Much of this site on the lysozyme inhibitor LprI-like N-terminal domain-containing protein from Leminorella is helical surface made of small and nonpolar side chains, with charged residues along one edge. A binder has to cover the greasy part closely while staying compatible with that polar rim. All the structures and binding outcomes here were computed, and none was measured.

Target sequence: MKFMLLPAAVLLCFSASIQAETQPEVDCNNAMTTPELNACAEKTFNEADKKLNQAYQALMKTLSQPDEDGLPYSKVKSNLREGQRAWVTFRQKDCDAVFALHSGGTIRSVMYWGCMTDRTSKRTEELTSYIYNE

The starting design, an 86-residue minibinder: GKESEEEKEKKKEELKELIKEIIELQEKNEMDEAAMFEIAFKLAFLIPKRTFQYLIRLVKGSKNAEAAAQFLKFYLKIELNDIENQ

This is the structural model for those sequences.
Amino acid sequence: MKFMLLPAAVLLCFSASIQAETQPEVDCNNAMTTPELNACAEKTFNEADKKLNQAYQALMKTLSQPDEDGLPYSKVKSNLREGQRAWVTFRQKDCDAVFALHSGGTIRSVMYWGCMTDRTSKRTEELTSYIYNE
Amino acid sequence: GKESEEEKEKKKEELKELIKEIIELQEKNEMDEAAMFEIAFKLAFLIPKRTFQYLIRLVKGSKNAEAAAQFLKFYLKIELNDIENQ
């Protein structure tokens, strides 16, 4: 029996099912317990992160043009890509410090997700400013 | 240190009032940066200084007013829970 054709197919079946829904719906208007509030804080970050990814993709698409005299789109694009990778690492480390700063309290996760959300929303604004319509 | 039962009850009432204020402002679409600063400053006397400093950073210059207001509510509810569990 030949199994060498199936290893990747088996992994694909499991991998495909994992991507869809990882989190139950939480009523964040009525959340009151610490675990609920932490989950809602993470959800708020995920929404901000989605907007960041949309802004980044729109910017990369705008920069995907042939280079022009005095405007090297490929160099702008490559530097912004590298800058975004470095910024993602910075966001993580900076907000890990906020989490550690509050290690003695129940607030620590909400403060972490607040840091993550604040950094992400401000970065989205920065990336959006590259796509200037005026 | 230890707080009297009267001080705990007063803090709980103030936190509940601030949560209600945020909800009302959100429902009226009146939650802006100035309103968020006012609420955060009322918190200055209810919370540790370090936590207050980070809340001010969250509010300052936020273009995502909806998200910032949500984090103020999350924070207020966590502090309310901590007092109720004392």

The binder met the target mainly through its third and fourth helices. Each mutant was built on the running best, initially this starting design, and compared with it. Below, positions 50 to 83 are the binder's, and all others are the target's.

## Mutant 1: K60R, F71Y, L80M

Phe71, on helix 4, lay against the target's Ala41, Thr44, Val110, Trp113, Gly114 and Thr117. Lys60 and Leu80 only grazed Lys122 and Met32, respectively. The predicted takeaway for this trio: binding deteriorated.

Tyr71 hydrogen-bonded to Thr117 and the backbones of Ala41 and Trp113 but lost Val110, and the other two new residues made no lasting contact. The bonds may not have repaid the cost of burying a hydroxyl, though any of the three mutations could have been responsible.

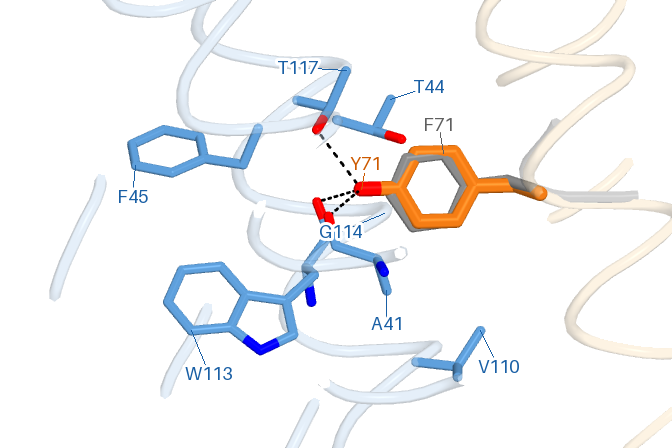
F71Y near Ala41, Trp113 and Thr117, with the old side chain gray, the new one orange and target residues blue. Throughout, dashed lines are the polar contacts of just the one model drawn; only those that persist from model to model count as bonds in the text.

## Mutant 2: R50I, L58K

On helix 3, Arg50 rested on the target's Leu101 and hydrogen-bonded to its backbone, while Leu58 brushed Gly114 and Asp118. With these mutations introduced, the computed verdict was severe impairment.

The complex could not be modelled reliably. Isoleucine cannot make arginine's side-chain hydrogen bond, and lysine brought charge near a partly nonpolar surface, so either might have hurt.

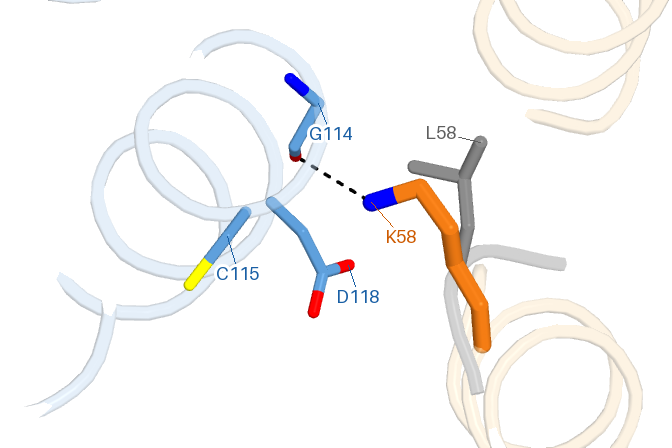
L58K beside the target's Gly114, Cys115 and Asp118.

## Mutant 3: Y54W, F74S, Y75H

Tyr54 covered the target's Val98, Leu101 and Met111. Phe74 met Cys40, Ala41 and Val110, and Tyr75 met Ile107 and Met111. With all three replaced, predicted binding was greatly reduced.

No dependable binding arrangement emerged. Serine and histidine offer less nonpolar surface, and tryptophan may have been too bulky.

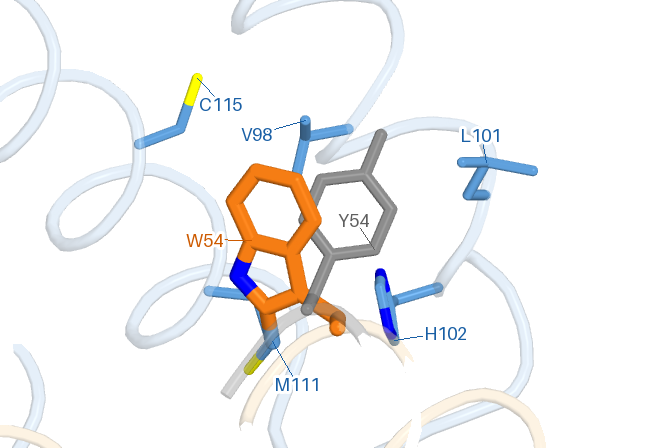
Y54W near the target's Val98, Leu101 and Met111.

## Mutant 4: R57N, N64L, I78P

Arg57 sat near the target's like-charged Arg119, Asn64 skimmed Ser121, and Ile78 nestled against Thr34, Leu37, Thr106 and Ile107. Once these mutations were in the sequence, expected affinity was far lower.

The binder's placement became uncertain. Proline is a natural suspect, since it interrupts a helix's backbone hydrogen bonding.

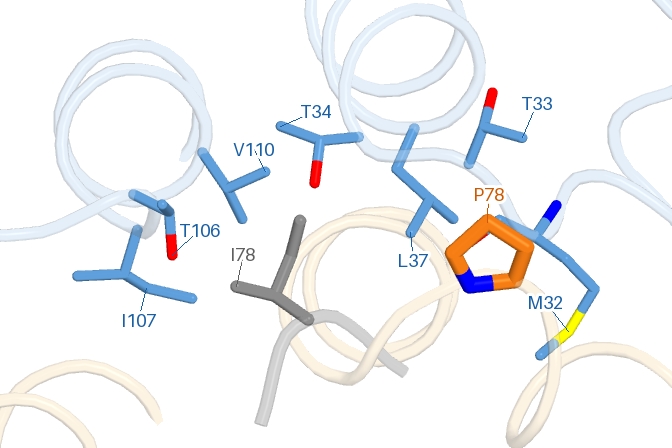
I78P, laid onto the earlier design's pose, near the target's Thr34, Leu37 and Ile107.

## Mutant 5: R50T, F71Y

Arg50 held the target's Leu101, and Phe71 occupied the patch around Gly114. This pair probably impaired binding, according to the model.

There was no trustworthy complex to inspect. Threonine is likely too short to reach Leu101's backbone, but its effect could not be separated from the tyrosine's.

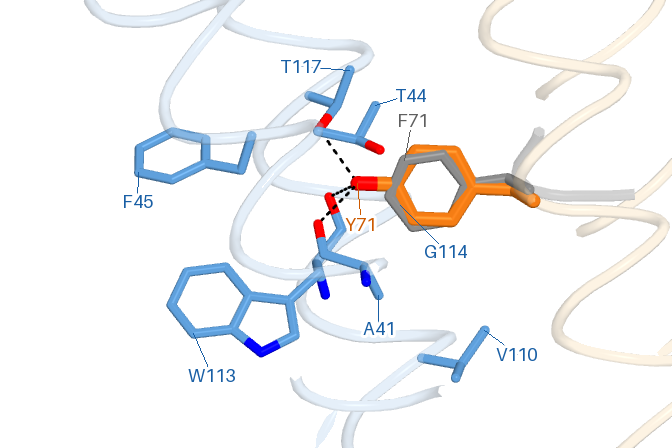
F71Y among the target's Ala41, Trp113 and Thr117.

## Mutant 6: F71T, D82Q

Phe71 spanned two target helices, and Asp82 hydrogen-bonded to the target's Thr106. The modelled takeaway: binding deteriorated sharply.

The binder found no convincing position. Threonine would leave much of the ring's space empty, and the longer glutamine might have disturbed the bond to Thr106.

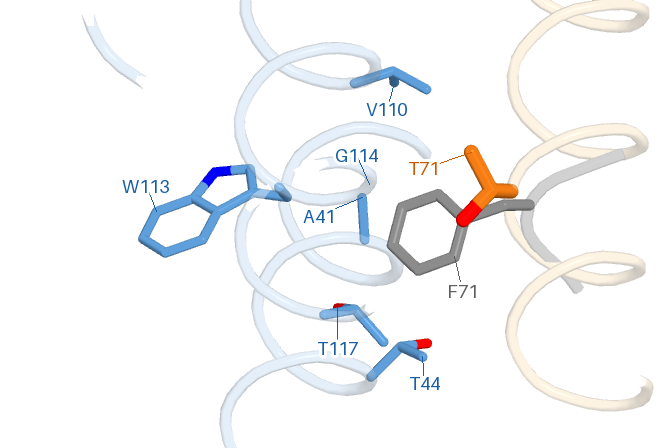
F71T near the target's Ala41, Thr44 and Gly114.

## Mutant 7: N64L, F74Y

Asn64, in a loop, lightly touched the target's Ser121, while Phe74 pressed against Cys40, Ala41 and Val110. With both mutations introduced, the predicted verdict was heavy impairment.

The modelled complex was unreliable. A hydroxyl may fit poorly in that nonpolar spot, although N64L had now appeared in two weakened mutants and could also have contributed.

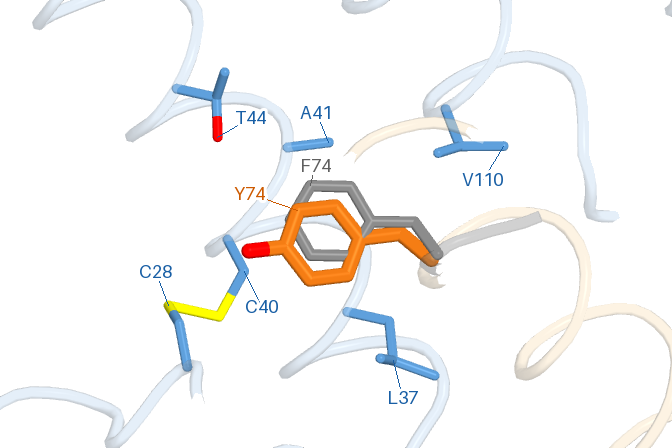
F74Y near the target's Cys40, Ala41 and Val110.

## Mutant 8: L76V

Leu76, on helix 4, had no persistent contact with the target. With L76V applied, predicted binding was enhanced, and this became the running best.

Val76 stayed off the interface too. Elsewhere, the binder's Lys63 gained contact with the target's Ser121 and Lys122, and Ile78 lost Thr106. The smaller side chain may have let the binder's helices settle differently, but the contacts gave no direct explanation.

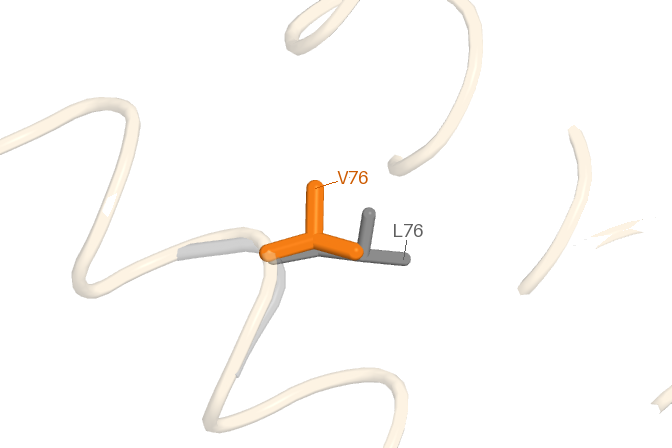
L76V, with no target residue close enough to draw.

## Mutant 9: I83V

Ile83, near the end of helix 4, also had no regular target partner. Once I83V was in the sequence, computed affinity was essentially unchanged.

Valine made no contact either, so the missing carbon apparently mattered little. The running best kept Ile83.

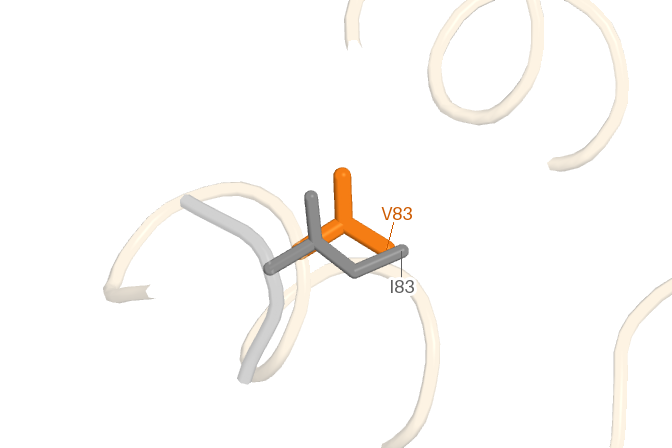
I83V, with no target residue in range.

## Mutant 10: F71L, I78L

Phe71 sat in its broad patch, and Ile78 now touched the target's Thr34, Leu37, Ile107 and Val110. The model suggested that this pair impaired binding.

Leu78 kept those partners, but Leu71 lost Val110 and Trp113, and Phe74 also lost Val110. Gains elsewhere, including a salt bridge from Lys63 to the target's Glu125, did not compensate. Leucine may have been too small to replace the ring.

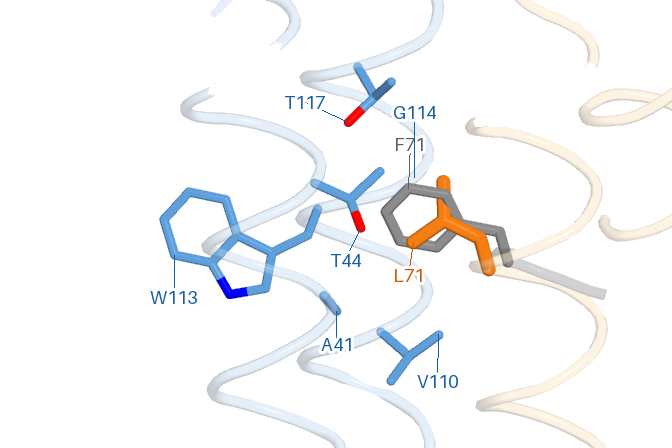
F71L near the target's Ala41, Val110 and Trp113.

## Mutant 11: K63E, N64H, F71Y

Lys63 lay along the target's Ser121, Lys122 and Glu125, Asn64 now hydrogen-bonded to Ser121, and Phe71 covered the Gly114 patch. The predicted takeaway: binding deteriorated badly.

His64 bonded to Asp118 instead, and Tyr71 made the same hydrogen bonds as in mutant 1. Glu63 placed a negative charge beside Glu125, so repulsion plausibly added to the loss.

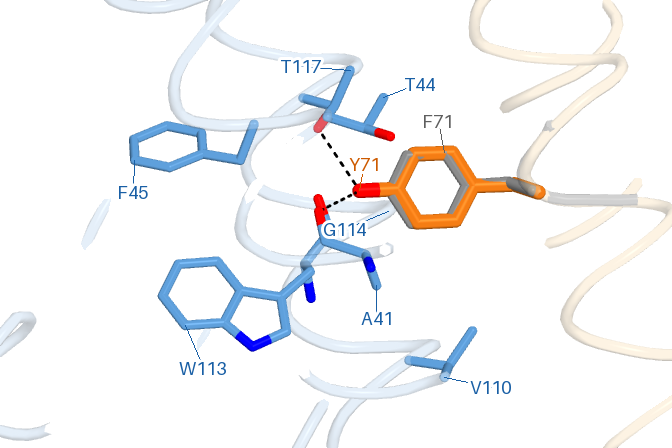
F71Y beside the target's Ala41, Trp113 and Thr117.

## Mutant 12: F71N, I78V

Phe71 and Ile78 covered neighboring patches that shared the target's Val110. With both mutations introduced, the computed verdict was major impairment.

No credible complex formed in the model. Both side chains shrank, but the small, polar asparagine seemed the greater chemical mismatch.

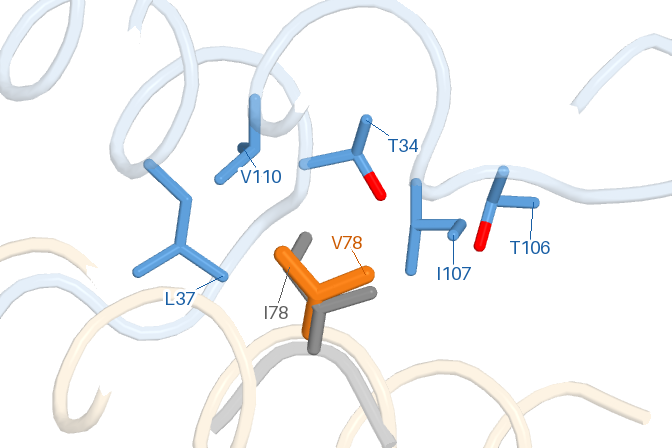
I78V near the target's Thr34, Leu37 and Ile107.

## Mutant 13: Y75R

Tyr75 leaned on the target's Ile107 and Met111. With Y75R applied, predicted binding was reduced.

Arg75 kept Ile107 but lost Met111, and Phe71 slipped off Val110, although Asp82 gained packing against Thr106. A flexible, charged side chain probably covered this greasy surface less well than a ring.

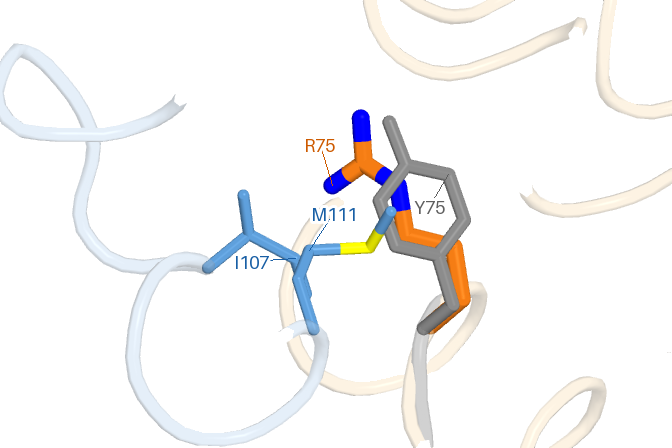
Y75R beside the target's Ile107 and Met111.

## Mutant 14: Y54I, L55A

Tyr54 now touched the target's Val98 and Met111, while Leu55 had no stable contact. Once both mutations were in the sequence, expected affinity was higher, making this the running best.

Ile54 kept both partners, and Ala55 reached Met111. The binder's Arg57 gained a backbone hydrogen bond with the target's Lys122 and Leu58 met Thr117, while Lys63 left Ser121 and Lys122. Together, the smaller residues may have let helix 3 sit closer.

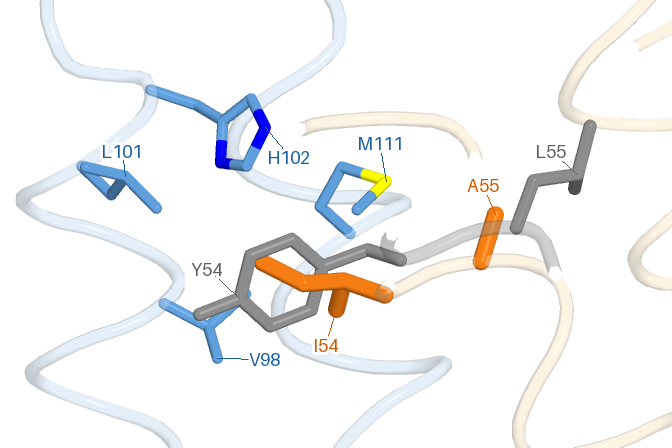
Y54I and L55A near the target's Val98 and Met111.

## Mutant 15: N64D, I78V

Asn64 hydrogen-bonded to the target's Ser121, and Ile78 touched Thr34, Leu37, Ile107 and Val110. This pair made little difference to predicted binding and was not kept.

Asp64 preserved the bond, and Val78 lost only Thr34. Valine thus looked tolerable, which pointed to F71N as the main problem in mutant 12.

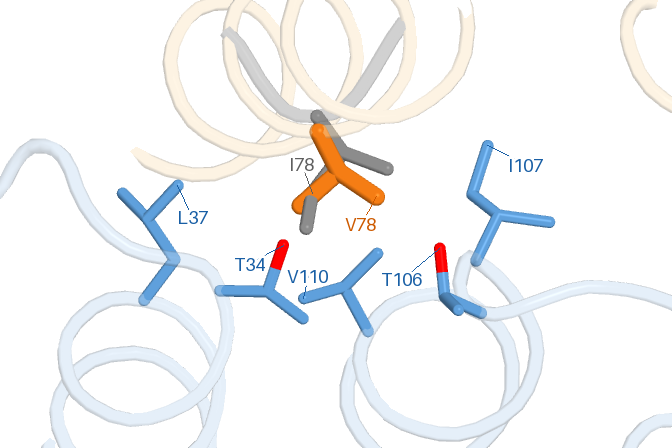
I78V beside the target's Thr34, Leu37 and Val110.

## Mutant 16: L58M, Q70L, I78V

Leu58 rested on the target's Thr117 and Asp118, Gln70 grazed Thr44, and Ile78 had its same four partners. The modelled takeaway: binding improved, and the running best took on all three mutations.

Met58 kept only Asp118, Leu70 brushed Asn29 and Thr44, and Val78 held all four partners. Elsewhere, Arg57 gained a salt bridge with the target's Asp94, Arg50 regained its bond to Leu101's backbone, and Phe74 reached Leu37. Ala55 lost Met111, and Lys77 lost its packing on Met32. A small repositioning may explain the gain, but no single mutation could be credited.

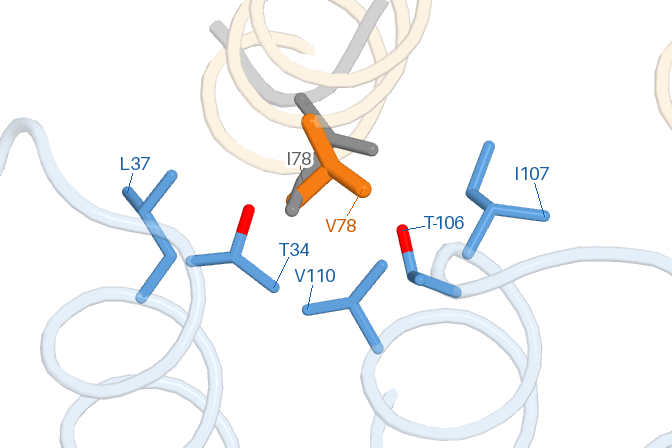
I78V among the target's Thr34, Leu37, Ile107 and Val110.

## Mutant 17: K73I

Lys73 made only glancing contact with the target's Asn29. With K73I introduced, the predicted verdict was impairment.

Ile73 had no lasting partner. So small a contact change hardly explained the loss, though this exposed position may prefer a polar residue.

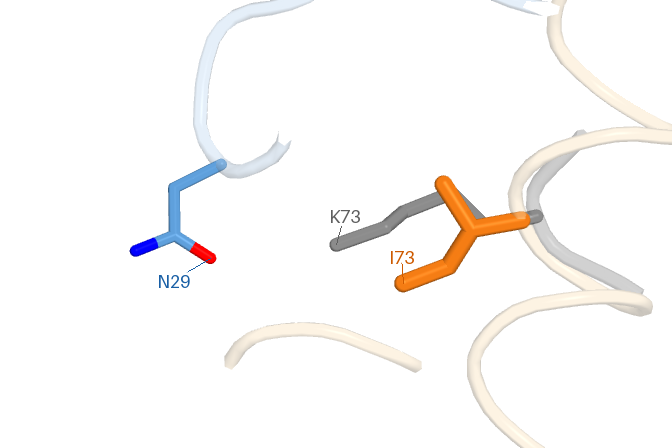
K73I near the target's Asn29.

## Mutant 18: F71Y, V78S

Phe71 lay against the target's Ala41, Thr44, Trp113, Gly114 and Thr117, and Val78 against Thr34, Leu37, Ile107 and Val110. With both mutations applied, computed binding was greatly reduced.

The model could not place the binder with confidence. Each mutation put a hydroxyl into largely nonpolar packing, probably at a cost.

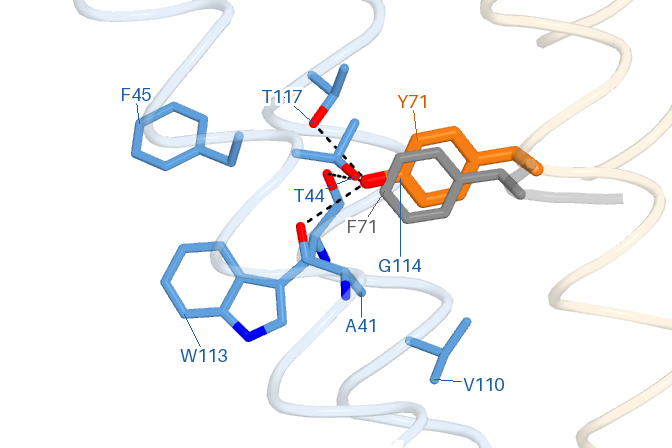
F71Y near the target's Thr44, Trp113 and Thr117.

## What this target wants

The best design overall was mutant 16, carrying Y54I, L55A, L58M, Q70L, L76V and I78V. Its predicted binding was far better than the starting design's, with a confidently modelled interface.

Final sequence: GKESEEEKEKKKEELKELIKEIIELQEKNEMDEAAMFEIAFKLAFLIPKRTFQIAIRMVKGSKNAEAAALFLKFYVKVELNDIENQ

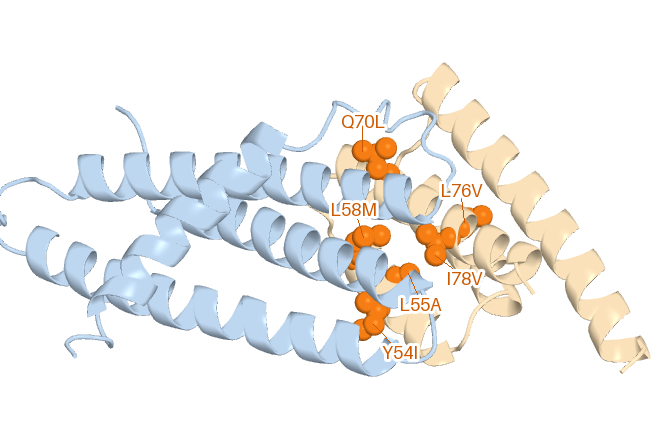
The final complex, with the target pale blue, the binder pale orange and side chains that differ from the start as orange spheres.

The predictions favored a nonpolar core on helix 4: phenylalanine at 71 over the target's Gly114 patch, phenylalanine at 74 against Cys40 and Val110, tyrosine at 75 on Met111, and valine or isoleucine at 78 against Leu37 and Ile107. Smaller residues suited the 54 and 55 pair, as well as position 76, away from the interface.

Around that core, the favored design kept polar links from Arg50 to the target's Leu101 backbone, Arg57 to Asp94, Asn64 to Ser121 and Asp82 to Thr106, with Lys77 and Asn81 bonding to the backbone at Ala31 and Met32.

The predictions argued against arginine at 75 and isoleucine at 73. Less directly, since these came in combinations, they disfavored replacing Phe71 (even with tyrosine), losing Arg50, putting hydroxyls at 74 or 78 or proline in helix 4, and setting an acidic residue at 63 beside the target's Glu125.